Scientist: An isoleucine stands on a loop of the target, with both antibody chains gathered around it. The protein is the glucose-specific EIICBA component of the PTS system from Actinomycetes, possibly just one domain of it.

The target sequence is: MSKVDQILAGLGGPGNIVEVEGCITRLRVEVKDPQQVDQPALKSAGAHGVVMAGNAVQVVVGPTADALAEDINDLL

The starting antibody Fv, numbered sequentially along each chain, is: VH: QVQLVQSGAEVRKPGASVKVSCKASGDSFSLSYISWVRQAPGQGLEWMGGIIVIFGFTNYAQAFQGRVTITANESTSTAYMELSSLRSEDTAIYYCARLDLFKEGLHYWGAGTLVTVSS VL: DIQMTQSPSTLSASIGDRVTITCRASEGISNDTAWYQQKPGKAPKLLIYKYNNLNSGAPSRFSGSGSGTDFTLTISSLQPDDFATYYCQQDSHDTLTFGGGTKLEIK

Here is the predicted structure of the unmutated complex.
């Protein structure tokens, strides 16, 4: 299971994602249902941290954030 | 209301270190990215690095990697930038700037701290 | 690190003119450009974020546009208060990068 697939699963799958963009070491994500976000799974996928405010999710992934965001958006 | 209050002007000799503080007011310091930006006399803005406060996660500009250390203390709502091995080219105004993690852009800026490096 | 090439470095214009300032990023990143205004002796102030969003409190005569690697700041009708230096800024990967600045001089 690729890092991209693990992050997608941790976000609740492609059907739970409204928007993903990369920004300075992190993914900025809007989700449909924040209760489907699995923070332990995101940390196991290599996230340095996860923070949420309502449907907004920040996943700290380091220097690969833009590449991960692009790969995730290709799968949506 | 968000305010960033920076420590006072510093004078250092070449080879020394300097540590500048940036105290934030208002809620949600933990959900901040605190960025440090300097400006030498008559020059443009130069980003040095920043910290995601809640995780202590730092990132640095390549030009400053190895010389700059950025930290934060959540209990005092204060971020710090320490620059070592100072030289005259480091004479500048050092700004801290804050953004909320869920917003874009550096929305709040300190007034700056003048650091003068002279022999 | 991404480099931002900002032009022109100095611009002279008259009150009422339409002014454009451009930034080019060294590689394509989507909509992460911001614009700042700085007056002498003051900290920078955010004008535009996410390339085209006007920051609260910024005058409506300021607008941003662009795509790919090329971004612009436009002042639709220059006012005396707009004498300042303007910086673009891009965030990408794990860095922030400022353009070299444009000093706007009012004739």

How do the two meet?

Colleague: All the structures and outcomes here are computed, not measured, and may be mistaken. That isoleucine, target I24, touches heavy Y33, heavy N59 and light L96. Heavy F55, F57 and F102 cover a largely nonpolar stretch of the target, including V51, A53 and V60. Nearby lies a charged patch formed by target E19, E21, R26 and R28.

Scientist: What happens with heavy F57H, F102L and E104V, plus light I29R?

Colleague: That variant is predicted to bind far worse. No reliable pose emerges, so only the old contacts are known. Heavy F57 and F102 lie against the target's sheet, heavy E104 pairs with target R28, and light I29 grazes target D66. Replacing both phenylalanines may cost nonpolar contact, but no single mutation can be blamed.

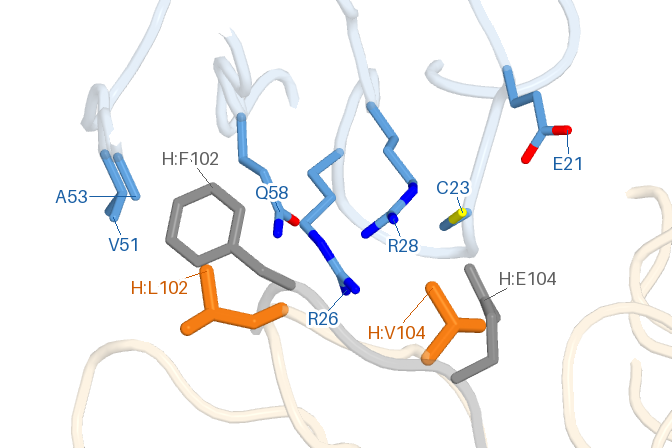
Heavy F102L and E104V near target E21, R28, V51 and Q58, with old side chains gray, new ones orange and target residues blue. Throughout, dashed lines are the polar contacts of just the one model drawn; the description keeps to bonds found in a majority of the models.

Scientist: And light D91E alone?

Colleague: Predicted binding is about the same. In CDR-L3, either acid only brushes target C23 and I24, so the extra length seems to add little. The starting design stays.

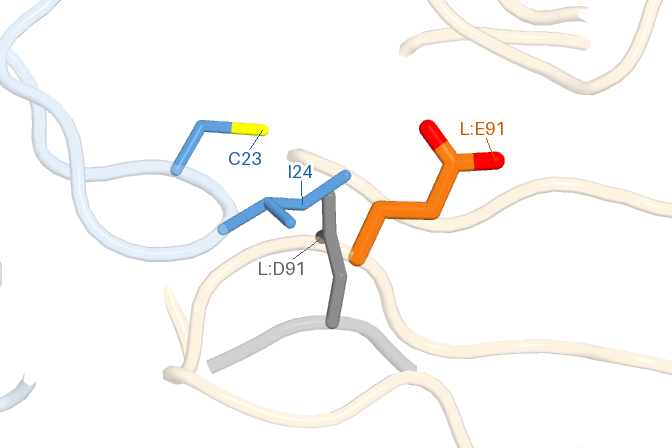
Light D91E beside target C23 and I24.

Scientist: How about heavy F55Y, N59I, L99V and L101I?

Colleague: The modelled interface deteriorates sharply, and the antibody cannot be placed with confidence. Originally, F55 covers target G49 to V51 and V60, N59 touches target I24 and T25, and L99 skims target R26. L101 rests on that arginine and bonds through its backbone to target Q58. The new branched side chains might strain these loops, but that is conjecture.

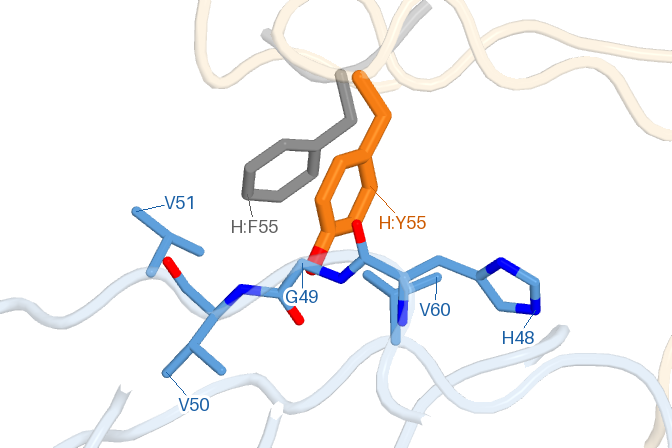
Heavy F55Y, laid onto the earlier design's pose, near target G49, V50, V51 and V60.

Scientist: What does heavy E104Y do?

Colleague: It is predicted to improve binding. This CDR-H3 glutamate forms a salt bridge with target R28 but also sits near target E21, a like charge. Tyrosine gives up the bridge, still lies against R28 and hydrogen-bonds to E21. The heavy K103 backbone gains a bond to R28 too. A neutral ring with a hydroxyl apparently suits a spot between opposite charges. This becomes the best design so far.

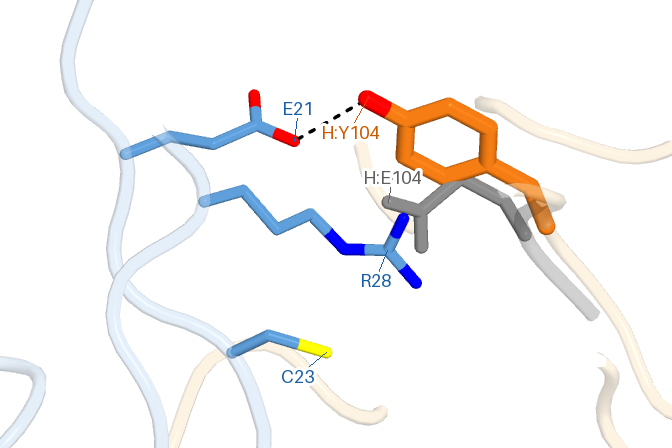
Heavy E104Y with target E21, C23 and R28.

Scientist: Suppose we add heavy G56D, L99Q and D100E, with light D94A.

Colleague: The result is a much better predicted binder, and all four are carried forward. Heavy Q99 hydrogen-bonds to target R26, which leucine barely reaches. Light A94 keeps the contact with target P63, without holding a charge against that nonpolar ring. Heavy 56 and 100 make no lasting target contact before or after.

Elsewhere, heavy L101 trades packing on R26 for a backbone bond, light K50 pairs with target E19, and light D91 settles against I24 as heavy N59 leaves it. The gain belongs to the set as a whole.

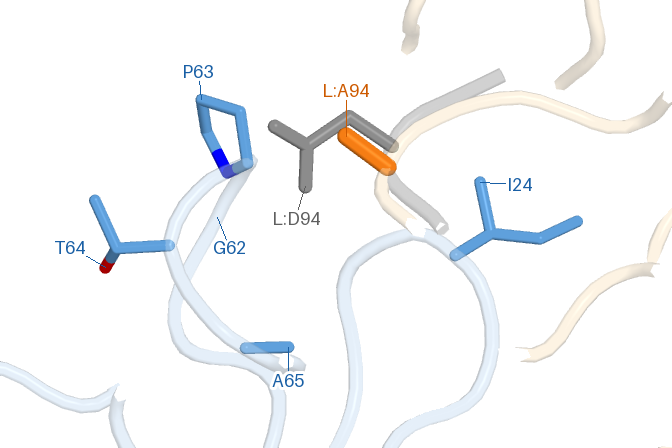
Light D94A near target I24, G62 and P63.

Scientist: From there, what about heavy Y104F with light S30T, A94I and L96T?

Colleague: Predicted binding is far weaker. Heavy F104 stays against target R28 but lacks the hydroxyl that bonds to E21. Light T96 hardly reaches target I24, where leucine packs well. Light I94 still meets P63, and light T30 loses serine's faint touch on E21. The lost bond and thinner cover on I24 are both plausible causes.

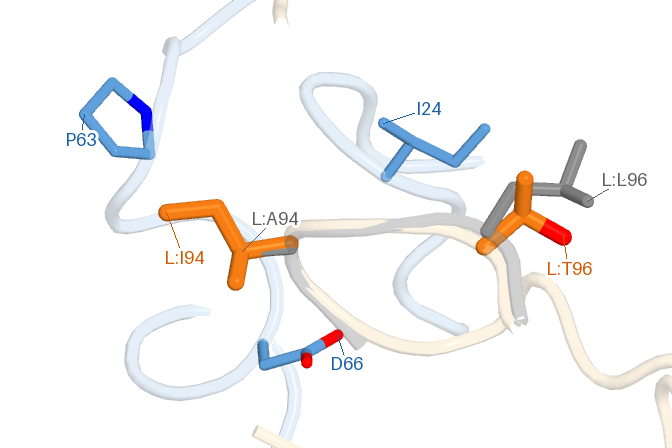
Light A94I and L96T near target I24, P63 and D66.

Scientist: And heavy L31I and Y104H, with light K50R and D91N?

Colleague: That one is a poorer predicted binder. Histidine also keeps the contact with target R28 without bonding to E21. Light R50 pairs with E21 in place of E19, light N91 adds contact with C23, and heavy 31 still just grazes V51. Meanwhile, light H93 loses its backbone bond to I24 and its side-chain hold on target D66, bonding there through its backbone instead. That loosening of CDR-L3 may contribute.

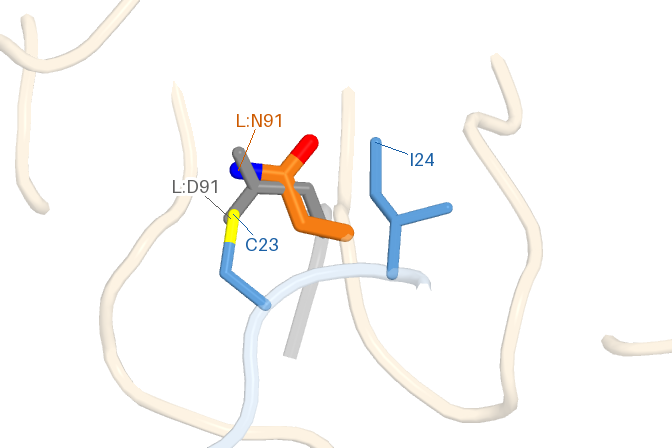
Light D91N next to target C23 and I24.

Scientist: What comes of heavy F55W and L101I, with light D32N and D91N?

Colleague: They are predicted to impair binding severely, though the contacts don't explain why. Heavy W55 covers the same target residues as phenylalanine, and heavy I101 keeps its backbone bonds while adding packing. Light N91 still holds target I24, and light N32 removes a like charge near E21. Touching the same residues evidently need not mean fitting equally well.

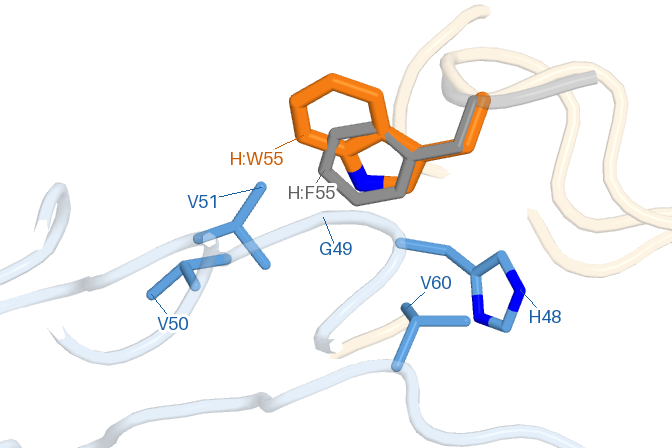
Heavy F55W against target G49, V50, V51 and V60.

Scientist: How do heavy F57Y and K103E fare alongside light D91E?

Colleague: The predicted binding is essentially unchanged. Heavy Y57 covers target T25, H48, V60 and G62, just as phenylalanine does. Heavy 103 bonds to R28 through its backbone, which either residue can supply. Light E91 and heavy Q99 gain polar contacts with R28, but light K50 loses its bridge to E19. These may offset one another, and the variant isn't kept.

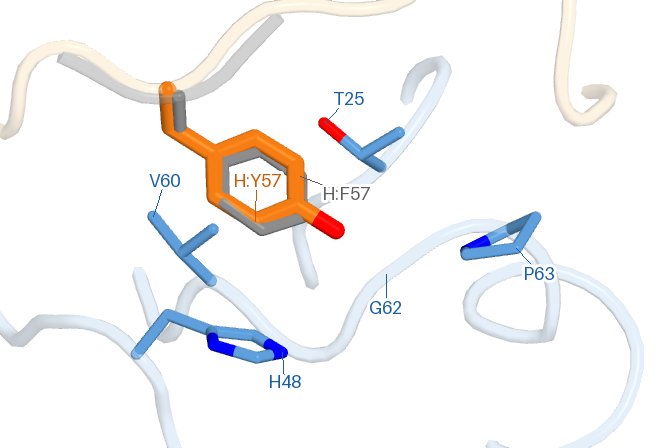
Heavy F57Y by target T25, H48, V60 and G62.

Scientist: Take heavy F55I, L101V and F102W, with light K50Y.

Colleague: This variant is predicted to bind much more weakly, and it has no dependable pose. It reshapes both phenylalanines that touch target V51, shortens heavy L101 and removes the light-chain charge paired with target E19. Any of those could matter.

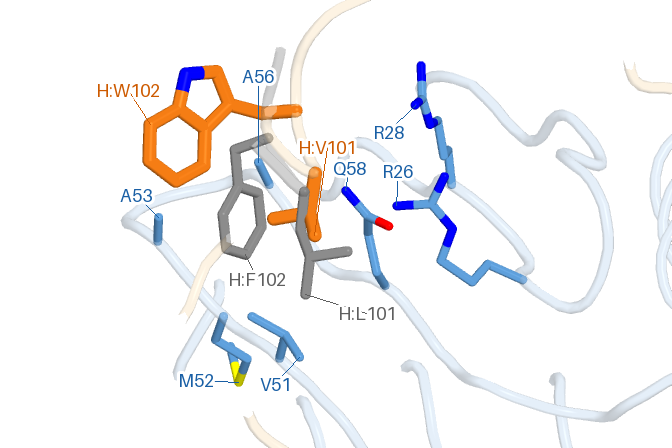
Heavy F102W and L101V near target R26, R28, V51, A53 and Q58.

Scientist: What about just light A94V?

Colleague: It is predicted to bind worse. Both residues touch target P63, so the contacts offer no explanation. My inference is that room beside the proline is limited. That also fits alanine outdoing aspartate and isoleucine, although those comparisons involve other mutations.

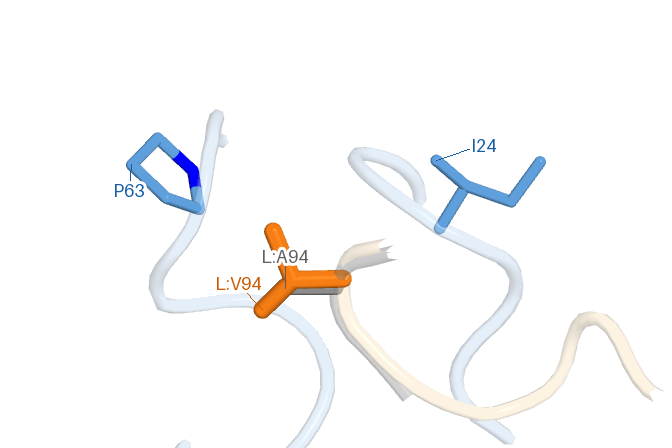
Light A94V beside target I24 and P63.

Scientist: And heavy F57L, N59D and F102M, plus light D91G?

Colleague: There is a large deterioration in the modelled interface. Heavy L57 keeps only target H48, losing T25, V60 and G62. Heavy M102 no longer reaches A56, while heavy D59 still touches T25. Light G91 retains the backbone bond to I24 but has no side chain to pack there. A few gains at the target's arginines don't compensate, which suggests that broad rings cover this surface better than aliphatic chains.

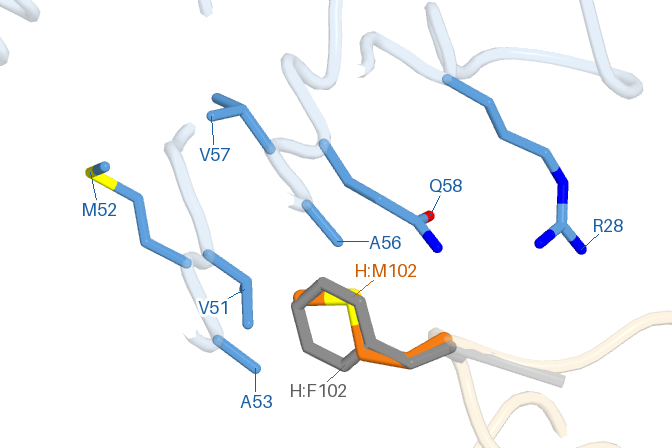
Heavy F102M over target V51, M52, A53, A56 and Q58.

Scientist: What is the effect of heavy L101Q and Y104R, with light K50Y and D91K?

Colleague: It is a far poorer predicted binder, with no trustworthy pose to inspect. The mutations remove the tyrosine that bonds to target E21 and the lysine that pairs with E19, and alter heavy L101 along the target's strands. They also put positive charges at heavy 104 and light 91, where target R28 could repel them.

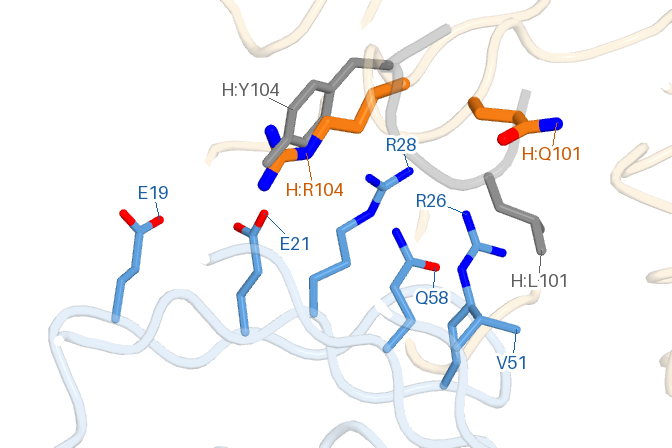
Heavy L101Q and Y104R, laid onto the earlier design's pose, near target E21, R26, R28 and Q58.

Scientist: Consider heavy F55Y and Y104K, with light S30L and D32Q.

Colleague: Together they are predicted to impair binding greatly. Heavy K104 loses the bond to target E21 and brings a positive charge close to R28. Heavy Y55 gains a bond to the V50 backbone but lets go of V60. Light L30 makes no lasting contact, and light Q32 only brushes E21 and G22. Repulsion and lost packing are reasonable suspects.

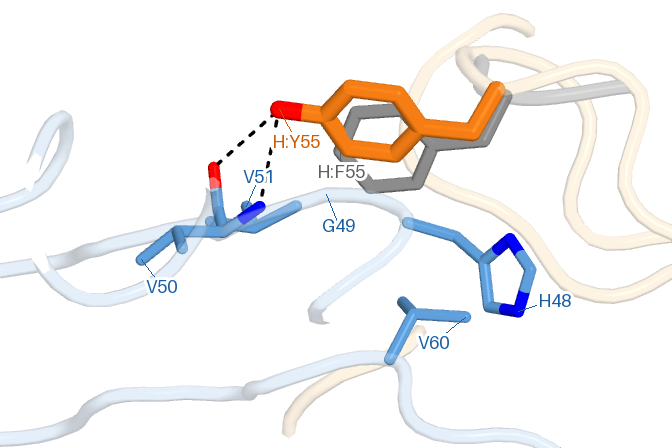
Heavy F55Y near target G49, V50, V51 and V60.

Scientist: How about heavy Q99E with light D32L and D91E?

Colleague: The modelled interface improves, and all three are kept. Heavy 99 exchanges its hydrogen bond to target R26 for a salt bridge with R28. In CDR-L1, leucine replaces an acid close to target E21 and packs against E21 and C23. Light E91 adds contact with C23 while holding I24, though heavy L101 loses its backbone bond to R26. Better matching of charges is a likely reason, but the shares are unclear. D91E alone makes no real difference in the starting design.

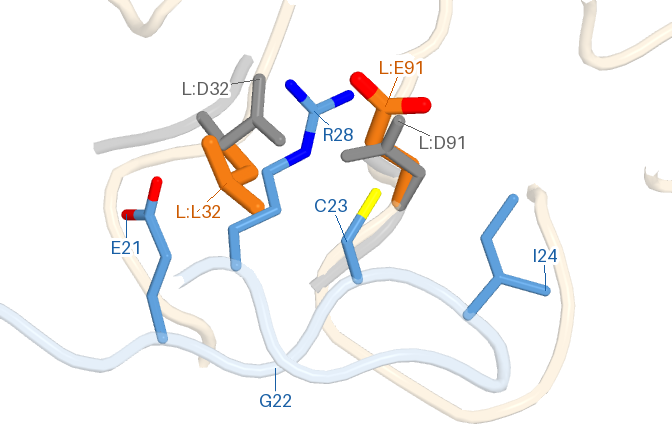
Light D91E and D32L by target E21, C23, I24 and R28.

Scientist: Which design comes out best overall?

Colleague: That one, which is predicted to bind far more tightly than the start. It carries heavy G56D, L99E, D100E and E104Y, with light D32L, D91E and D94A. Its pose is confident, although heavy Y104 now rests on target R28 without the bond to E21.

Its sequence is: VH: QVQLVQSGAEVRKPGASVKVSCKASGDSFSLSYISWVRQAPGQGLEWMGGIIVIFDFTNYAQAFQGRVTITANESTSTAYMELSSLRSEDTAIYYCAREELFKYGLHYWGAGTLVTVSS VL: DIQMTQSPSTLSASIGDRVTITCRASEGISNLTAWYQQKPGKAPKLLIYKYNNLNSGAPSRFSGSGSGTDFTLTISSLQPDDFATYYCQQESHATLTFGGGTKLEIK

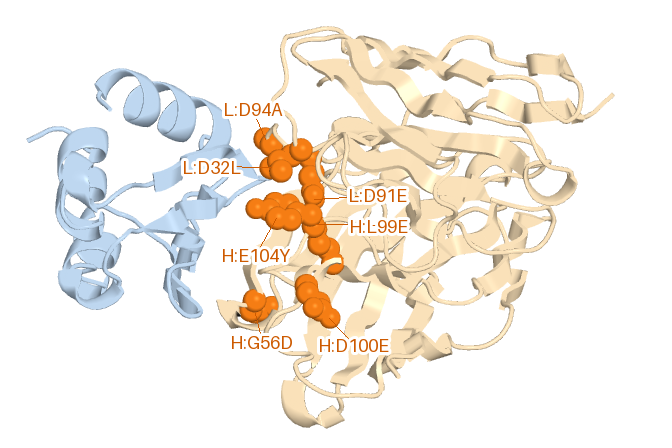
The whole final complex, with the target pale blue, the binder pale orange and side chains that differ from the start as orange spheres.

Scientist: So what does this target want from a binder?

Colleague: The predictions favor aromatic cover on its nonpolar stretch: phenylalanine at heavy 55 and 102, and phenylalanine or perhaps tyrosine at heavy 57. They favor enclosing target I24 with heavy Y33 and light L96, with backbone bonds from light 91 and 93, and light H93 also holding target D66.

At the charged patch, they favor heavy E99 and Y104 at target R28, backbone bonds from heavy 101 and 103, light K50 facing target E19 and E21, and leucine at light 32. Beside target P63, they favor a small alanine at light 94.

They disfavor acids crowding E21, positive side chains near R28, more bulk at light 94 and aliphatic replacements for the rings. Only heavy E104Y and light A94V show an effect in isolation, so the other preferences are inferred from grouped mutations and modelled contacts.